# A nanobody against a DUF721 domain, substitution by substitution

How do you hold on to a largely helical surface that mixes greasy side chains with charged and polar ones? Covering methionine, valine and leucine is rewarding, but a glutamate or lysine stripped of water needs a new partner. That is the problem posed by our target, a DUF721 domain-containing protein from Barnesiella, of which this sequence may be a single domain.

The target: MQRKETQSIGDILDEILQTQKLDIGLDGARARQAWQETMGEVVAQYTEQLSYEKGTLIVTLTSAILRNELFMCRSQIIQKLNDKIGRQTIQNIIFK

The starting nanobody: QVQLVESGGGSVQAGGSLRLSCAASGNTSSLAIMGWFRQGPGKEREGVASILLSTDLTYYTDSVKGRFTISQDNAKNTIYLQMNSLKPEDTAMYFCAGLGKDREPSFLGKNFDYWGRGTQVTVSS

Numbering is sequential along each chain, rather than following an antibody scheme. Every structure here is a computer model, and every effect on binding is predicted from those models, not measured.

At the outset, the binder's CDR1 touches target Val42. CDR2 lies against target Met39 and the helix from Met72 to Lys80, while CDR3 reaches Val42, Tyr46 and the stretch from Ser63 to Cys73. Each mutant is built on the best design so far, the working design, and compared with it.

## L108R

Binder Leu108, in CDR3, only brushes target Glu69. Binding-wise, the L108R mutant is predicted to be impaired. The arginine finds no lasting partner, despite the nearby acid. The nanobody shifts, losing hydrogen bonds to target Gln76 and Lys80, while its Ile33 meets target Leu66 and Glu69 and its Ser50 bonds to Glu69. Call this the shifted pose.

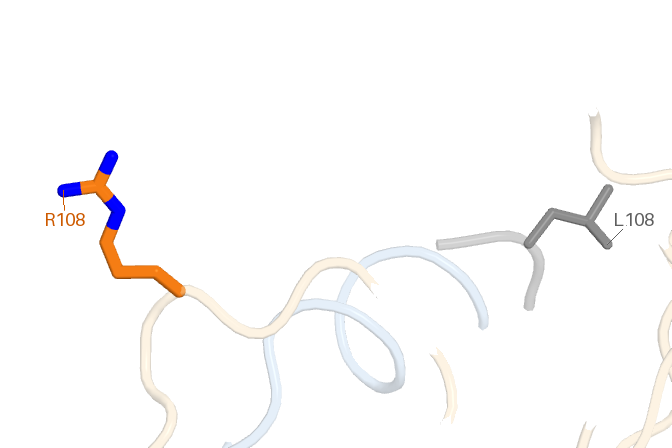
L108R, with the old binder overlaid on the new pose: old side chain gray, new one orange, and no target residues (blue in close-ups) near enough to draw. Throughout, dashed lines are the polar contacts of just the one model drawn; only those that persist from model to model count as bonds in the text.

## R103I

Binder Arg103, also in CDR3, grazes target Tyr46. The R103I mutant is predicted to underperform the working design. Isoleucine makes no stable contact, and the nanobody takes a similar shifted pose, losing hydrogen bonds to target Gln76 and Ser63. Perhaps the arginine supports the loop's shape.

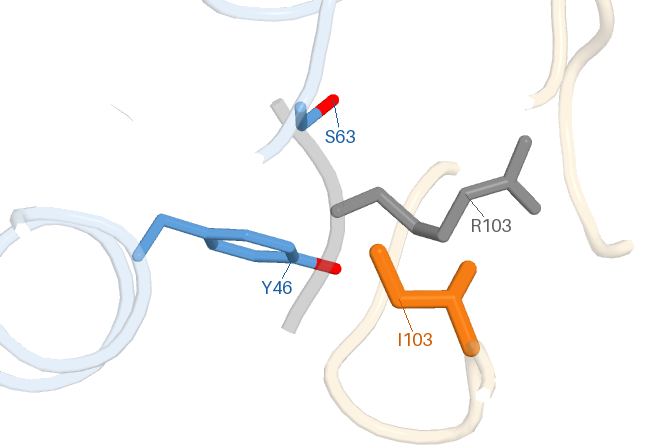
R103I near target Tyr46 and Ser63, with the old binder overlaid on the new pose.

## D56E/Y59W/E104R

In CDR2, Asp56 skims target Gln76 and Lys80, and Tyr59 rests on target Met72. In CDR3, Glu104 hydrogen-bonds to target Ser63 and touches Ile65. D56E/Y59W/E104R probably makes no difference to predicted binding, and we keep the working design. Trp59 still covers Met72, but Glu56 and Arg104 hold nothing, and the pose shifts. The new contacts of binder Ile33 and Ser50 may offset the losses.

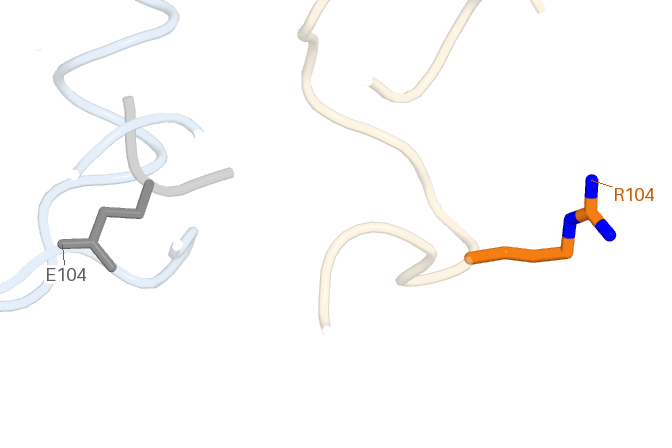
E104R, with the old binder overlaid on the new pose and no target residue within drawing range.

## F107G

Binder Phe107 lies against target Glu69 and Cys73, and its backbone hydrogen-bonds to Glu69. When F107G is introduced into the working design, predicted binding is weakened. Glycine keeps neither the packing nor the bond, and the shifted pose returns. The ring likely helps seat CDR3 on the helix.

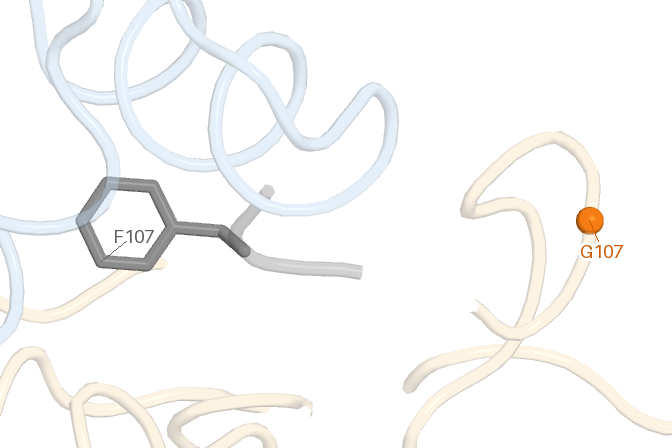
F107G, with the old binder overlaid on the new pose and no target residue close enough to show.

## L52M/F107W/L108S

Binder Leu52, in CDR2, just reaches target Met39 and Val43. Phe107 sits on target Glu69 and Cys73, and Leu108 brushes Glu69. Binding-wise, this mutant is predicted to be improved, and it becomes the working design.

Met52 settles against Val43. Trp107 keeps the old contacts and extends over target Leu66 and Leu70, while Ser108 hydrogen-bonds to Glu69 through both backbone and side chain. Covering more hydrophobic surface while giving the carboxylate partners is a plausible explanation, though no single substitution can claim the credit.

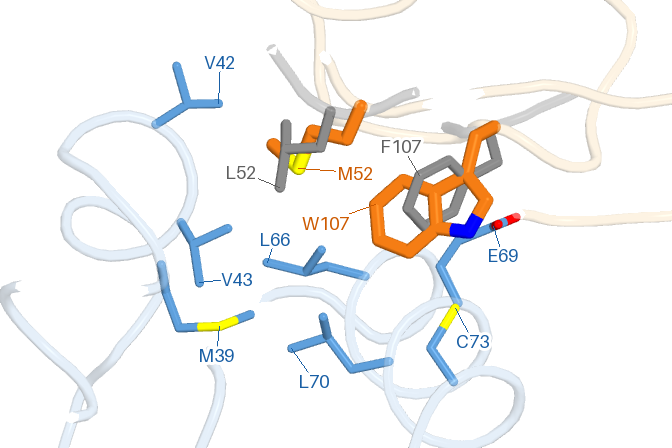
F107W and L52M among target Met39, Val43, Leu66, Glu69, Leu70 and Cys73.

## T55Y/D56Q/G109I

Binder Thr55 touches target Met39 and makes a backbone hydrogen bond to Lys80. Asp56 skims target Gln76 and Lys80, and Gly109 grazes Glu69. T55Y/D56Q/G109I is predicted to fall far short of the working design. No reliable pose emerges, so contacts cannot tell us why. Added bulk at 55 or 109 may crowd the loops.

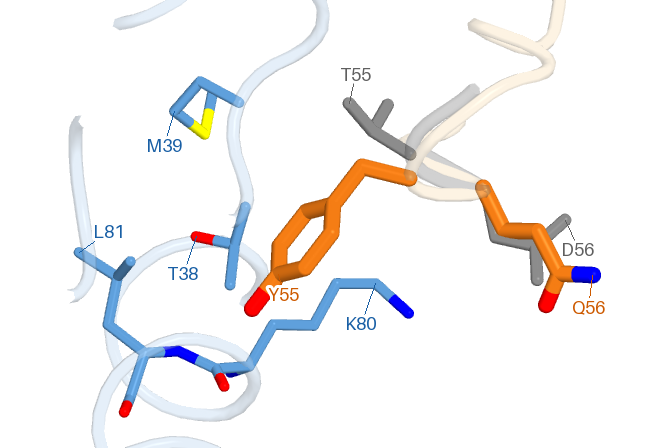
T55Y and D56Q near target Thr38, Met39, Lys80 and Leu81.

## M52Y/E104A

Binder Met52 rests on target Val43, while Glu104 lies against target Tyr46 and Ile65 and hydrogen-bonds to Ser63. M52Y/E104A probably impairs binding severely, the models say. Tyr52 still reaches Val43, but Ala104 retains only Tyr46. Binder Pro105 also loses Tyr46, and Trp107 loses target Cys73. Since replacing Glu104 was tolerated in an earlier combination, the rigid tyrosine may share the blame.

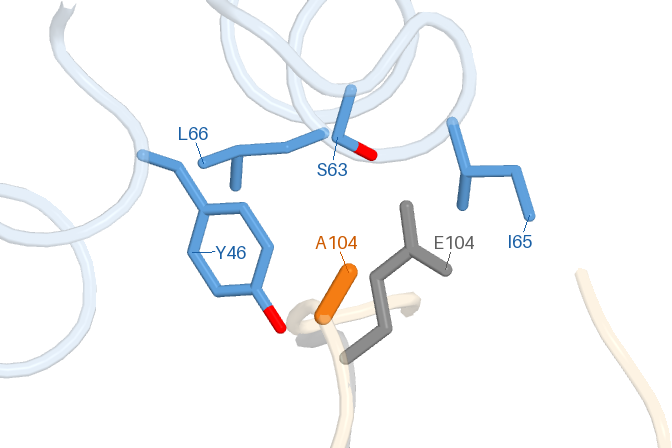
E104A beside target Tyr46, Ser63, Ile65 and Leu66.

## D56E/S108K

Binder Asp56 lightly touches target Gln76 and Lys80, and Ser108 hydrogen-bonds to target Glu69. With D56E/S108K in the working design, predicted binding is greatly weakened. There is no dependable pose. Lysine beside glutamate sounds attractive, but like the earlier arginine it may be too long here, and Glu56 could also contribute.

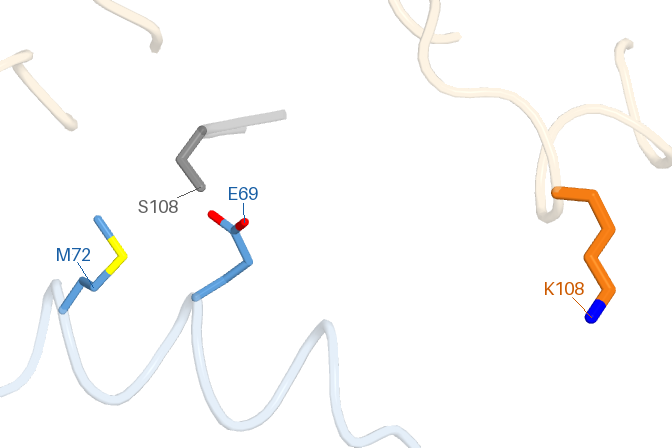
S108K near target Glu69 and Met72, with the mutant overlaid on the earlier pose.

## E104N/S106L

Binder Glu104 contacts target Tyr46, Ser63 and Ile65, and Ser106 hydrogen-bonds to target Glu69. Binding-wise, the E104N/S106L mutant is predicted to be badly impaired. The models offer no trustworthy pose. Leucine has no hydroxyl for Glu69, and the shorter asparagine may miss Ser63, but we cannot separate the two.

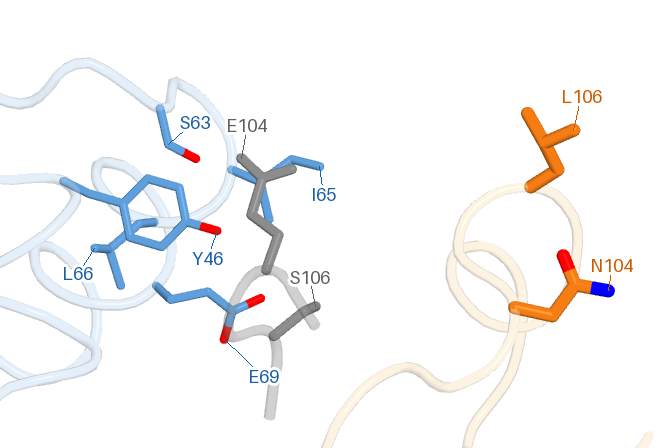
E104N and S106L near target Tyr46, Ser63, Ile65 and Glu69, with the mutant overlaid on the earlier pose.

## R103G

Binder Arg103 has only its glancing contact with target Tyr46. The R103G mutant is predicted to underperform the working design by a wide margin. Glycine holds nothing, and neighboring Glu104 stops packing against target Ser63. That small change hardly explains the drop, but together with R103I it suggests that the arginine helps organize CDR3.

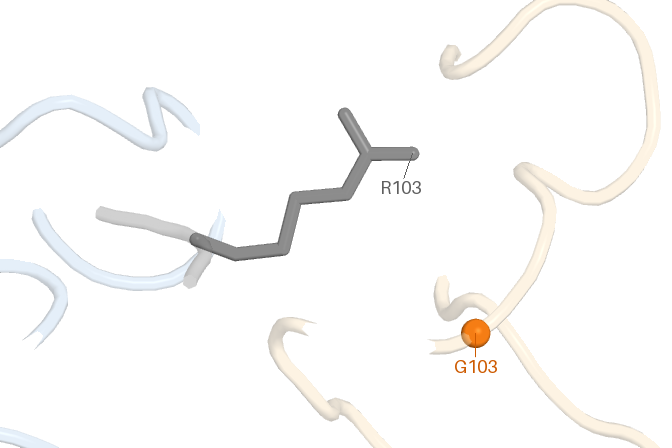
R103G, with the old binder overlaid on the new pose and no target residue near enough to appear.

## Y59W

Binder Tyr59 leans on target Met72. Y59W, now on its own, probably leaves predicted binding unchanged, so tyrosine stays. The tryptophan makes no persistent contact, suggesting that this touch on Met72 contributes little.

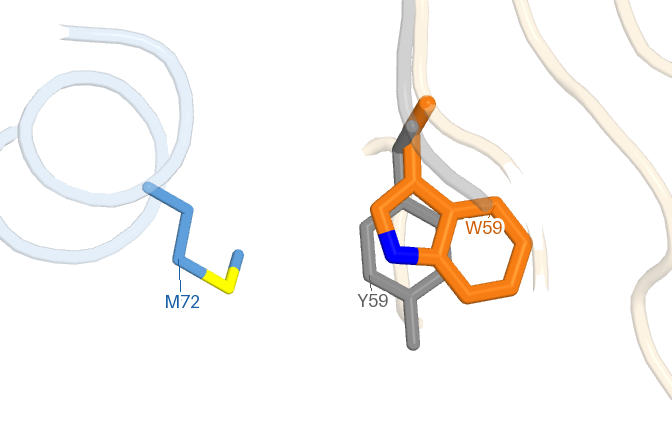
Y59W beside target Met72.

## T55A

Binder Thr55 contacts target Met39, with its backbone bonded to target Lys80. When T55A is introduced, predicted binding is improved, and we carry the substitution forward. Alanine still touches Met39. The backbone bond to Lys80 passes to binder Asp56, which also forms a salt bridge with that lysine. Trimming one side chain seems to let its neighbor settle into a better position.

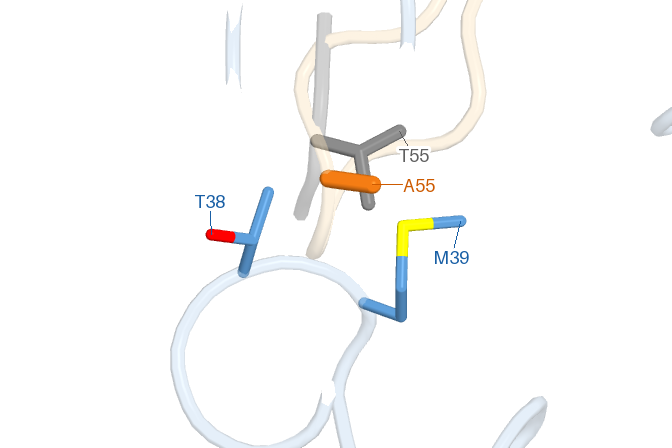
T55A next to target Thr38 and Met39.

## S54G/G109L

Binder Ser54 skirts target Thr38, Met39 and Gly40, and Gly109 grazes target Glu69. Binding-wise, this mutant is predicted to be severely impaired. No convincing pose forms. Both mutants with a bulky residue at 109 have now fared poorly, so CDR3 may need glycine's compactness or flexibility, although neither isolates that change.

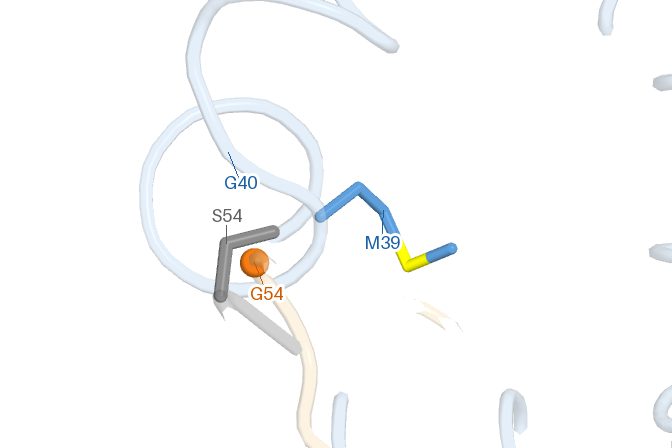
S54G near target Met39 and Gly40.

## S106N/W107L

Binder Ser106 touches and hydrogen-bonds to target Glu69, and Trp107 spans target Leu66, Glu69, Leu70 and Cys73. S106N/W107L is predicted to trail the working design badly. Asn106 has no lasting partner, and Leu107 merely brushes target Thr62. In the shifted pose that results, CDR2 loses contacts with target Met39, Val43 and Lys80. The hydroxyl and ring together likely anchor the whole arrangement.

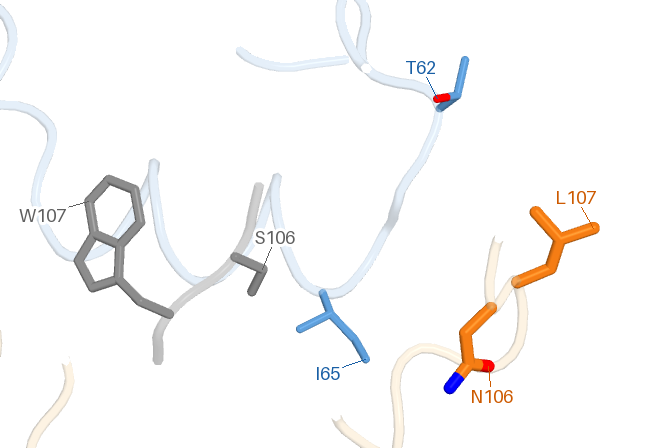
W107L and S106N near target Thr62 and Ile65, with the old binder overlaid on the new pose.

## N111A

Binder Asn111, in CDR3, has no regular contact with the target. N111A probably causes a large loss of predicted binding. Alanine grazes target Ile65, and the pose shifts, again costing CDR2 contacts with Met39, Val43 and Lys80. The asparagine may brace its own loop, a role that interface contacts would not reveal.

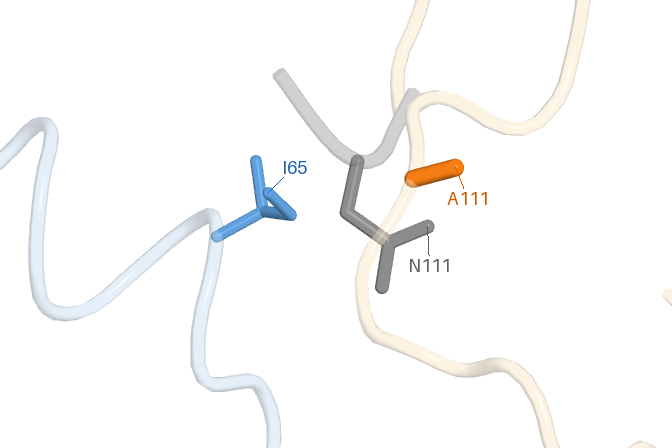
N111A near target Ile65, with the old binder overlaid on the new pose.

## T58K

Binder Thr58 hydrogen-bonds to target Gln76 through both backbone and side chain. When T58K is introduced, predicted binding is left essentially unchanged, and we keep threonine. Lysine preserves only the backbone bond, and binder Glu104 slips off target Tyr46. The threonine hydroxyl appears dispensable.

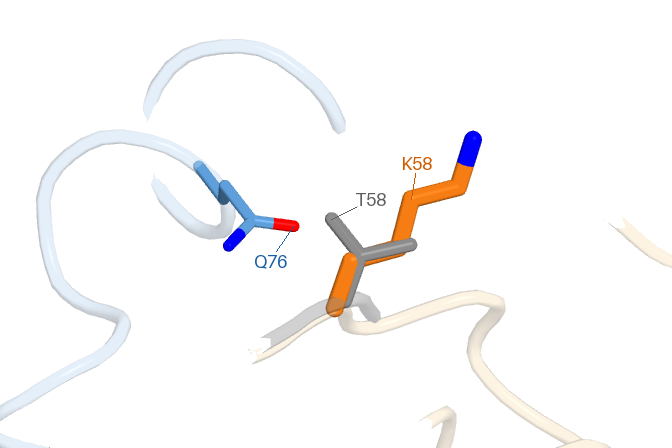
T58K beside target Gln76.

## A55R/S106I/S108T

Binder Ala55 touches target Met39, while Ser106 and Ser108 both hydrogen-bond to target Glu69. Binding-wise, this mutant is predicted to be heavily impaired. No credible pose is found. Isoleucine removes a hydroxyl, threonine adds a branch, and arginine brings bulk where trimming helped; any of these could be responsible.

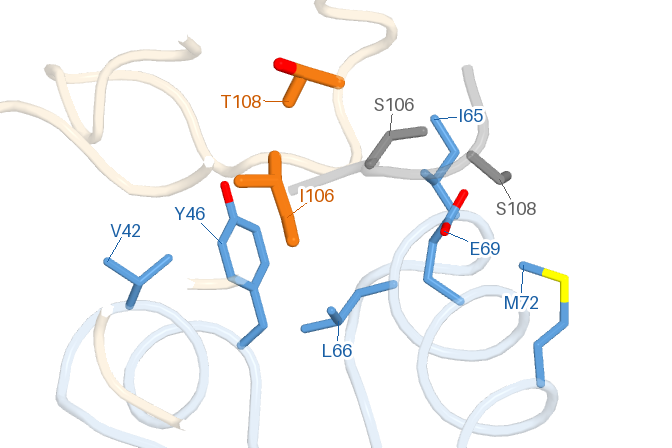
S106I and S108T near target Tyr46, Ile65, Leu66 and Glu69, with the mutant overlaid on the earlier pose.

## S54R/P105L/S106K

Binder Ser54 skirts target Thr38, Met39 and Gly40. Pro105 nestles against target Val42, Tyr46 and Leu66, and Ser106 bonds to Glu69. The S54R/P105L/S106K mutant is predicted to underperform the working design greatly. With no reliable pose, we can only suspect crowding or the loss of proline's rigidity. Every mutant replacing Ser106 has done badly, though always with other substitutions present.

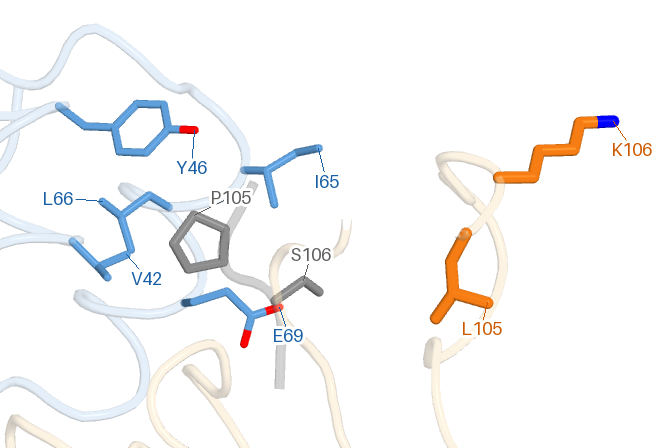
P105L and S106K near target Val42, Tyr46, Leu66 and Glu69, with the mutant overlaid on the earlier pose.

## S54G/L99Q

Binder Ser54 again starts at the edge of target Thr38, Met39 and Gly40, while Leu99, in CDR3, has no stable target contact. S54G/L99Q probably improves predicted binding, and it becomes the working design.

Neither new residue gains a contact. Instead, binder Met52 moves from target Val43 to Leu70, Trp107 reaches target Met72, and Pro105 leaves target Val42. The effect seems indirect, perhaps a resettling of the loops. It also points toward G109L as the trouble in the earlier S54G mutant.

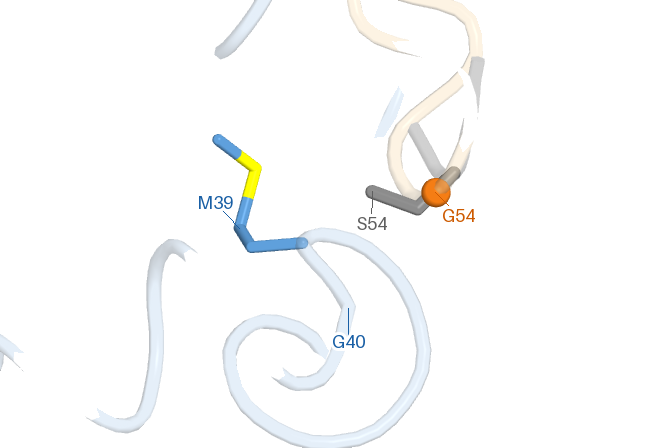
S54G beside target Met39 and Gly40.

## What this target wants

The best design overall carries L52M/S54G/T55A/L99Q/F107W/L108S. It is predicted to bind far better than the starting nanobody, with a confidently modelled interface.

Its sequence: QVQLVESGGGSVQAGGSLRLSCAASGNTSSLAIMGWFRQGPGKEREGVASIMLGADLTYYTDSVKGRFTISQDNAKNTIYLQMNSLKPEDTAMYFCAGQGKDREPSWSGKNFDYWGRGTQVTVSS

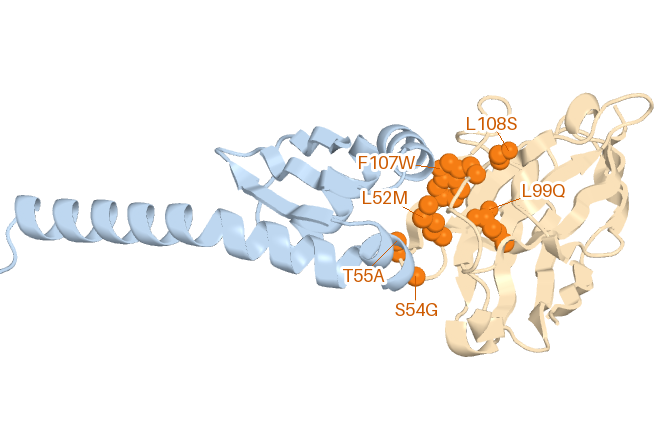
The final complex, with the target pale blue, the binder pale orange and the side chains that differ from the start as orange spheres.

In CDR3, the predictions favor a large aromatic at 107, where tryptophan finally covers target Glu69, Met72 and Cys73. They favor small serines on either side, with Ser106 hydrogen-bonding to Glu69. Binder Pro105 covers target Tyr46 and Leu66, and Glu104 reaches Tyr46, Ile65 and Ser63.

In CDR2, they favor flexible methionine at 52 against target Leu70, small residues at 54 and 55 beside target Met39, and aspartate at 56 paired with target Lys80. Binder Leu57, never varied, lies across target Cys73, Gln76, Ile77 and Lys80. Positions 58 and 59 each tolerate the replacement tried.

The predictions argue against shrinking the ring at 107 or placing long cations at 108 and, less certainly, against bulk at 55, 106 and 109. They also favor keeping binder Arg103 and Asn111, which touch little or nothing but may hold CDR3 in the shape that fits this surface.